The target is a prolyl 4-hydroxylase alpha subunit Fe(2+) 2OG dioxygenase domain-containing protein.

Target sequence: MKIQSETEIAIYTLDNHQELNNKLKKIISDFRKEYPESDNSNVKAWHSHFDTHIKEPKFNILIDRVMDASKDFINIKCNLYLLNFWVMEYKKGNHAVKHNHWPATLSGVYYIDVEENSSPIIFENNFVIKPKNGMLLLFPSIVNHEVPPSKGKRIVASFNLQFIP

Starting minibinder sequence: MKFPIKIEADIPVPQDDKDLERHLMLVALINRGGVIVEYPADDGTYLLSVKLEQLSDGSFELIVTERKLPEN

Co-folded model of the target and the binder:
């Protein structure tokens, strides 16, 4: 079934993101030692399990900010819940193949530790977003996206939200 | 800051009419410029124009207009 639509992508910059990201890097480092296995997905990098928010409640320091930004983005009365939350560590040459997150509703990425020239996220129609530390990117889950091969280390958190009309 | 984007997506064909309605509601919920769906039915391909409206009680109404595409 083919779908054509005009929709929106949102960019937020989180307040105090330097302090937040220093805490998140420590939480991720400790979490990876406990759960070293990578999930096998569209991402060719270390990828924590999709239930990371359940396994490590310390991520609530980010998740609470994600939920607030997502409610602002949606801006309608509906029930919203966190379906998946995971973290990724890219090395040189690691990438994400073109994909989407259907049947989730809203997806996003938060940039924790990226170099100035880190690989962008590329949406349909060659819409390119260059990452910045503290950037929270929100987009409808049906939107296709990819990440070209990384030139270096890149640490992000990604998530899917589901809302019931 | 928000940026408009045009999308083309291919998703699994719904199993039945209730599943189709659910899919159309989810797609229409966050769209700004309306939703066009090319739906392959048993008797041909349909073009659906989809809009979701929120009623005063907070519930949603799905508005669908359909046209059958020419067969060849």

Every structure and every verdict on binding here comes from computation, not experiment.

H23→M ranks about level with the parent sequence, which is kept. Histidine and methionine both rest against the target's W102 from the binder's first helix, so this contact apparently does not require a ring.

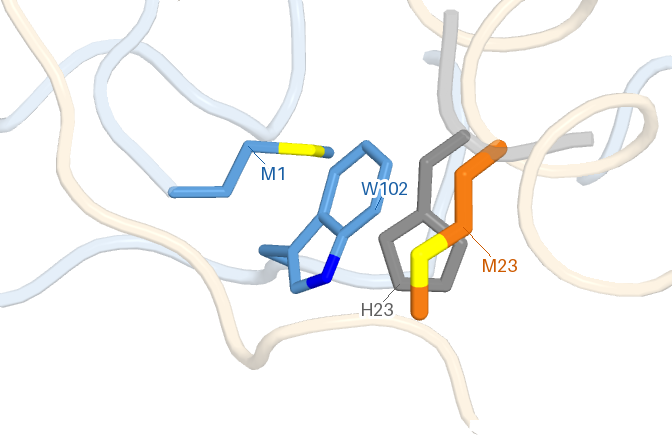
H23→M near target M1 and W102, with the old side chain gray, the new one orange and target residues blue. Only one of the repeated predictions is pictured each time, with dashes for its possible hydrogen bonds; the text follows the consensus of the predictions, so the two can differ.

D10→E/V35→N brings a large predicted loss. In the parent sequence, D10 hydrogen-bonds to the backbone of target M1, while V35, on the second strand, only grazes target I3, Q4 and S5. The mutant cannot be placed reliably on the target. Asparagine generally suits strands less well than valine, but either edit could be responsible.

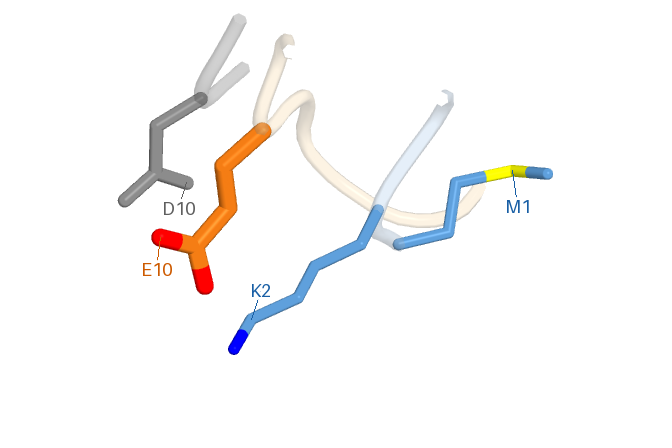
D10→E beside target M1 and K2.

F3→W/N31→R ranks far lower. Binder F3 pairs its backbone with target I9 and lies against target I11 and F127, and loop residue N31 hydrogen-bonds to target S5. Both replacements are bulkier and might crowd these sites, though the mutant yields no trustworthy complex to inspect.

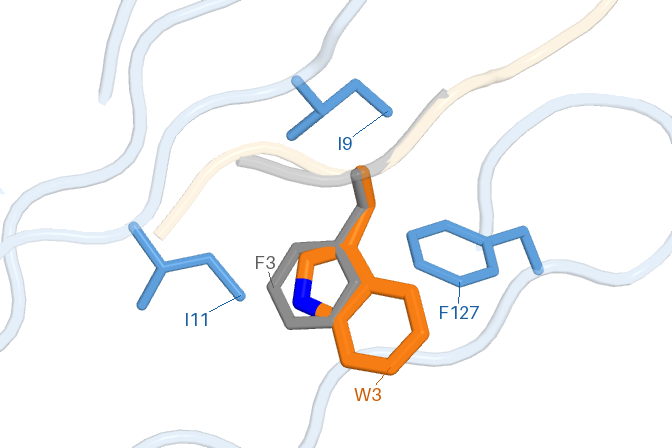
F3→W with target I9, I11 and F127.

With D10→L/E38→Q, the ranking hardly moves and the parent sequence stays. Leucine trades a hydrogen bond to target M1 for contact with target K2. Q38 stops packing on that lysine but keeps the backbone bond to it, and binder E8 gains a salt bridge there. Neither removed acid seems essential.

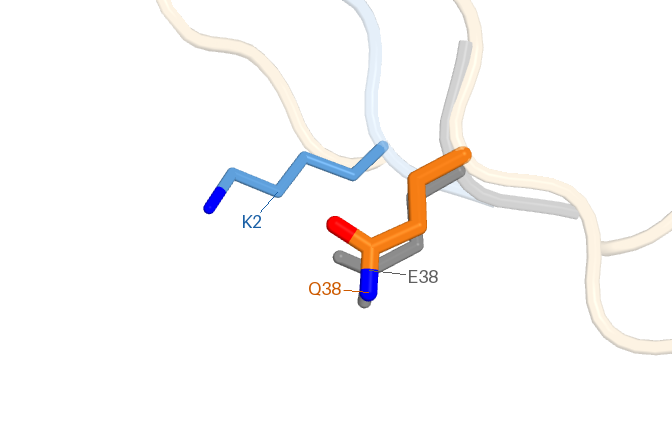
E38→Q next to target K2.

A9→Q gives a predicted gain and becomes the parent sequence. On the binder's first strand, alanine pairs with the backbone of target I3 and touches target I142. Glutamine does both and also hydrogen-bonds to target E124 and N144. Its amide probably helps by reaching polar partners that a methyl group cannot use.

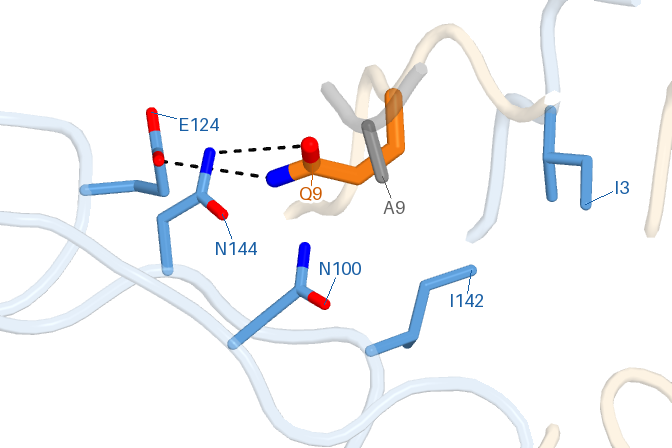
A9→Q among target I3, N100, E124, I142 and N144.

I5→V/L24→I ranks far below the new parent sequence. Binder I5 pairs with target T7 and packs against target T7, E8, I9 and F123, whereas helix residue L24 has no lasting contact with the target. With no dependable model of the bound mutant, the cause is unclear.

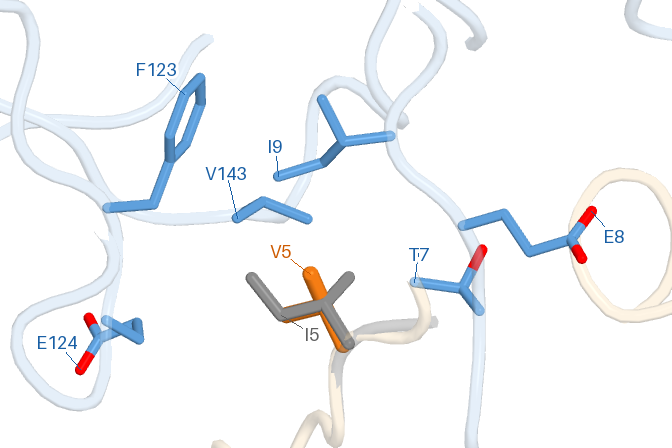
I5→V with target T7, E8, I9, F123, E124 and V143.

L24→I alone produces a large predicted loss, so it could account for the previous result. Neither side chain engages the target steadily, although nearby binder L26 loses contact with target F163. Isoleucine branches close to the backbone and suits helices less well, so it may disturb how this helix sits.

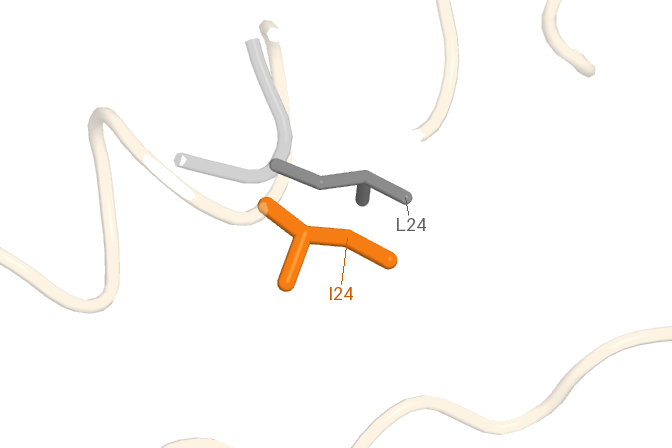
L24→I, with no target residue close enough to be drawn.

For I5→V/L29→Y, the predicted loss is large. Valine keeps the backbone bond to target T7 and contact with I9, but its packing shifts from target T7, E8 and F123 to F127. In the helix, tyrosine adds target T105 to leucine's partners, I74 and F163, while binder L26 loses F163. A thinner strand contact or a crowding ring could each explain this.

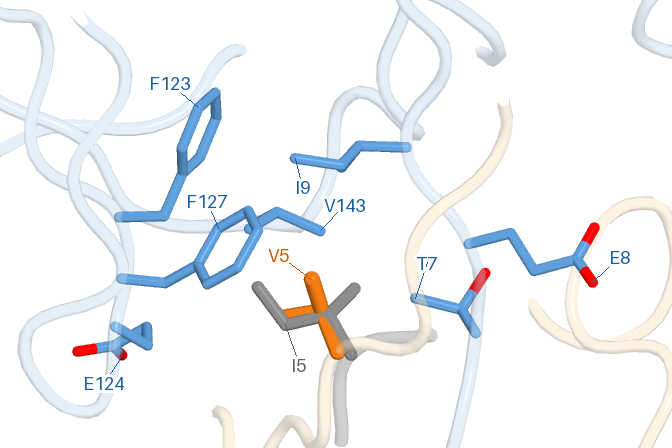
I5→V with target T7, E8, I9, F123, E124, F127 and V143.

I11→V/L29→I ranks higher, and both edits enter the parent sequence. V11 preserves the backbone pairing with target M1 and the packing on target M1, I3 and W102, and adds I142. I29 touches target I76 as well as I74 and F163, while binder L26 and L52 gain target P103 and F163, respectively. The hydrophobic surfaces seem to fit better, though neither edit can be credited separately.

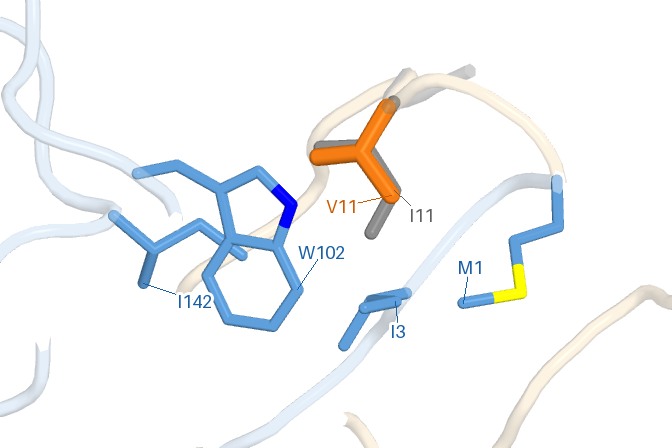
I11→V against target M1, I3, W102 and I142.

A large predicted loss follows M1→E/Q54→Y. The binder's first residue still pairs with the backbone of target I11. On the third strand, tyrosine gives up glutamine's hydrogen bond to the backbone of target K77 and leans on target I76, while binder I29 loses target I74. Either those losses or a new charge near hydrophobic residues may be costly.

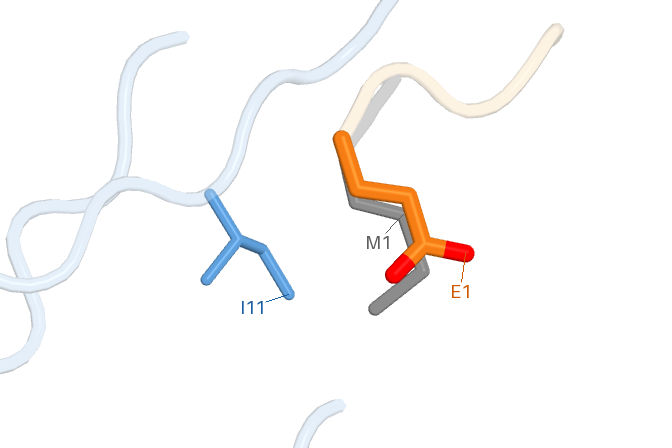
M1→E beside target I11.

E8→I/L20→A falls far lower in the ranking. Isoleucine still touches target K2 and Q4 but cannot make glutamate's hydrogen bond to Q4. Alanine is too short to maintain the helix's contact from position 20 to target M1. Binder Q9 also loses its bond to target N144, so several losses may add up.

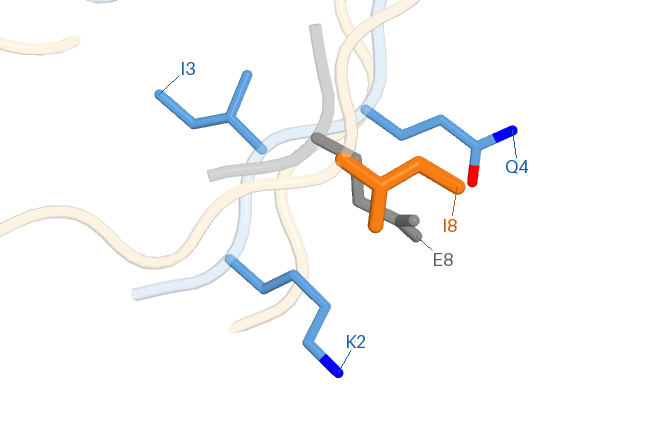
E8→I with target K2, I3 and Q4.

I36→A by itself causes a large predicted loss and leaves no reliable bound structure. Binder I36 pairs with target Q4 through its backbone, which alanine could do too. The side chain therefore probably matters indirectly, since isoleucine favors strands and may support the binder's sheet.

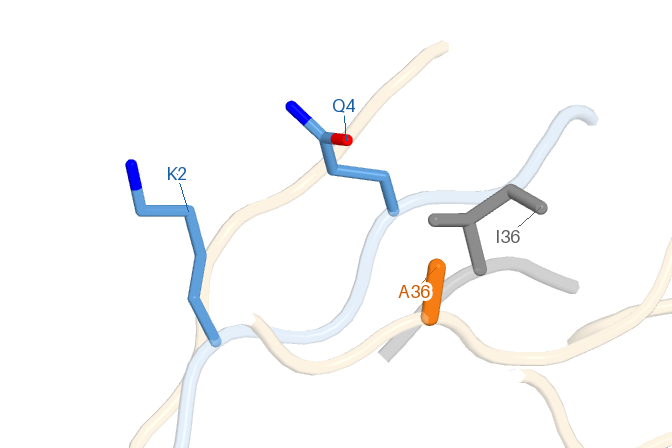
I36→A laid onto the parent sequence's pose, near target K2 and Q4.

Q9→T/D10→S makes no appreciable difference to the ranking and is not adopted. Threonine keeps the contacts with target I3 and I142 and hydrogen-bonds to target E124, where the parent sequence's glutamine bonds to N144. One polar partner seems able to replace the other. Position 10 only brushes target M1 and K2 either way.

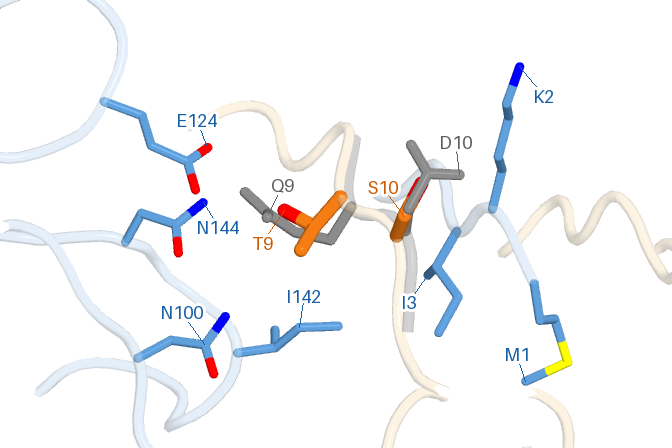
Q9→T and D10→S with target M1, K2, I3, N100, E124, I142 and N144.

The mutant I7→T/Q9→Y ranks much lower. On the first strand, threonine adds hydrogen bonds to target S5 but abandons isoleucine's packing, including that on target I142 and V143. Tyrosine still touches I142 but drops the bond to target N144. The new bonds likely fail to repay these losses.

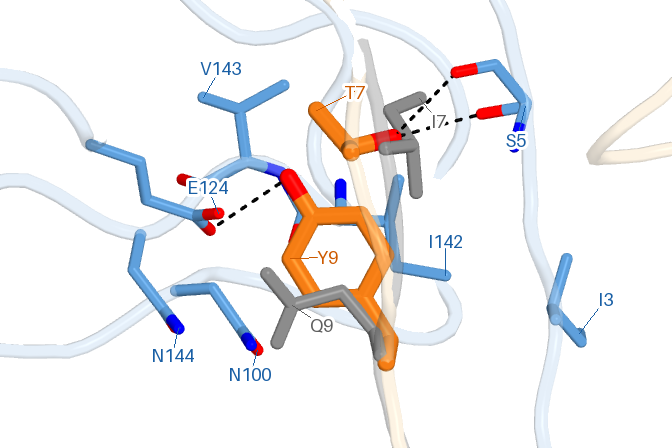
Q9→Y and I7→T with target I3, S5, N100, E124, I142, V143 and N144.

P14→K/I36→M comes out as a large predicted loss, with no credible placement on the target. In the parent sequence, loop residue P14 rests on target M1 and I36 pairs with target Q4. Methionine, like alanine, lacks isoleucine's branching, which fits the idea of strand support, but losing the rigid proline may also matter.

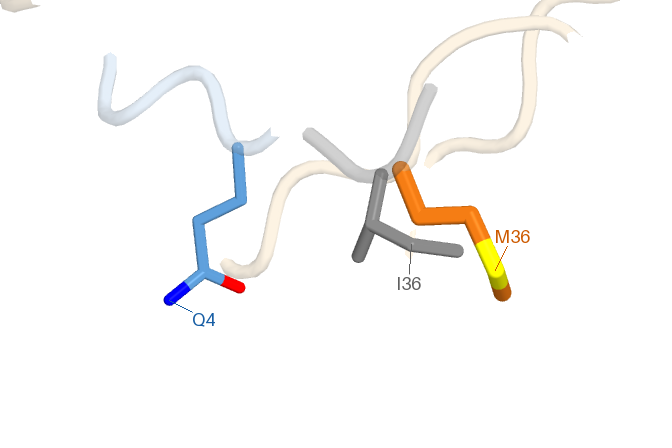
I36→M laid onto the parent sequence's pose, near target Q4.

D10→A/N31→D ranks lower. Position 10 remains peripheral, while D31 hydrogen-bonds to target S5 and the backbone of target E6, which asparagine only skims in the parent sequence. These gains do not explain the result. An acid near target E6 may be unfavorable, and binder V13 also loses target M1.

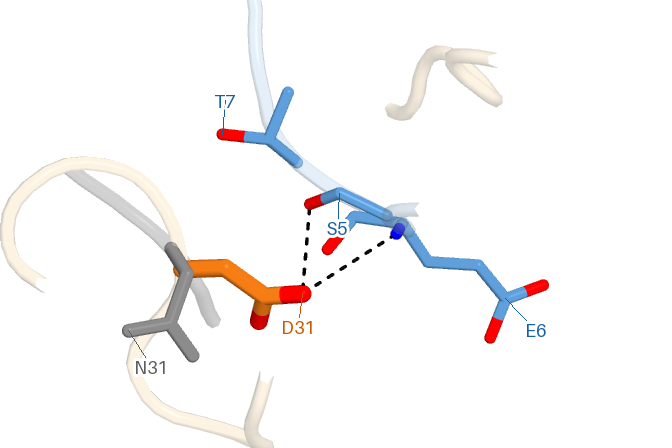
N31→D beside target S5, E6 and T7.

K6→R leaves the ranking essentially unchanged, and the parent sequence stands. Both side chains lie against target E6, and arginine adds a salt bridge. Such pairs often earn little at a surface, where water competes for both charges.

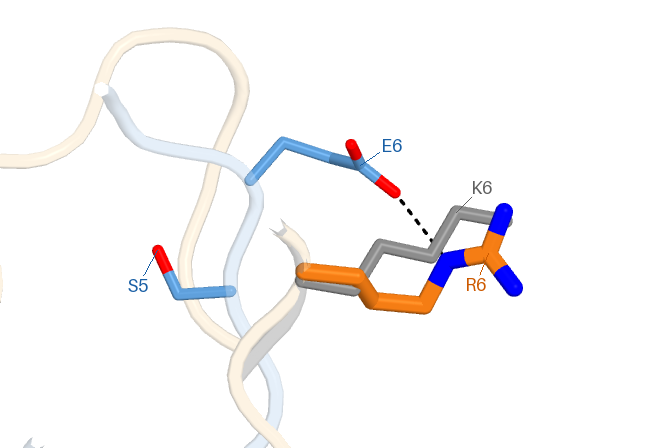
K6→R with target S5 and E6.

Q9→A/H23→F registers a predicted loss. Alanine touches target I3 and I142 but cannot bond to N144, and phenylalanine leaves target W102 and P103 for M1. The result agrees with the earlier benefit of glutamine over alanine, though the altered helix contact may contribute.

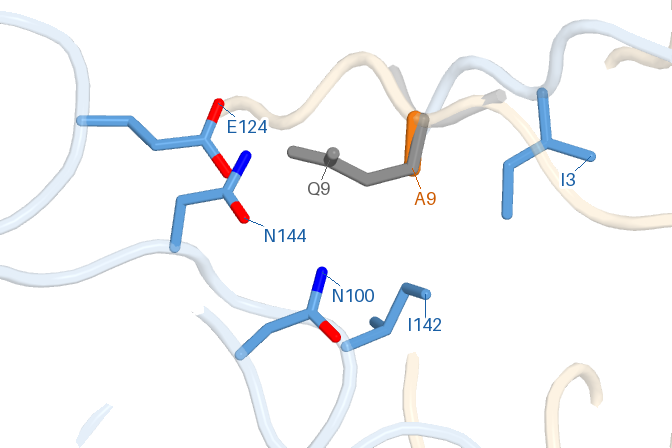
Q9→A among target I3, N100, E124, I142 and N144.

The best design carries A9→Q/I11→V/L29→I. It ranks far higher than the starting sequence, and its interface is predicted with confidence.

Final sequence: MKFPIKIEQDVPVPQDDKDLERHLMLVAIINRGGVIVEYPADDGTYLLSVKLEQLSDGSFELIVTERKLPEN

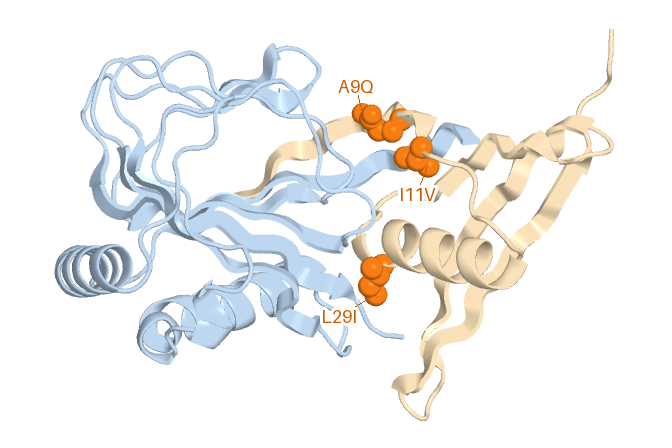
The final complex, with the target pale blue, the binder pale orange and side chains that differ from the start as orange spheres.

The predictions favor a binder that pairs its backbone with the target's N-terminal strands, using binder positions 1, 3, 5, 7, 9 and 11 on one strand and 36 and 38 on another. Hydrophobic side chains accompany that pairing: binder F3 and I5 around target I9 and I11, I7 on target I142 and V143, and V11 on target M1, I3, W102 and I142. Position 9 does best with glutamine or threonine, which can hydrogen-bond to target N144 or E124.

From the helix, the models favor compact hydrophobic residues: L26 and V27 against target W102, and I29 against target I74, I76 and F163. Binder positions 6 and 10 look tolerant, and 23 accepts methionine.

The clearest edits to avoid are L24→I and I36→A, each a large predicted loss alone, apparently through effects on the binder's own structure. Paired edits also caution against shrinking I5 or L20, making I7 polar, removing the hydrogen bonds of E8 or Q54, and adding bulk at 3, 29 or 31. Extra polar contacts do not by themselves ensure a predicted gain, and the best-ranked design adds them while keeping its strand pairing and hydrophobic packing.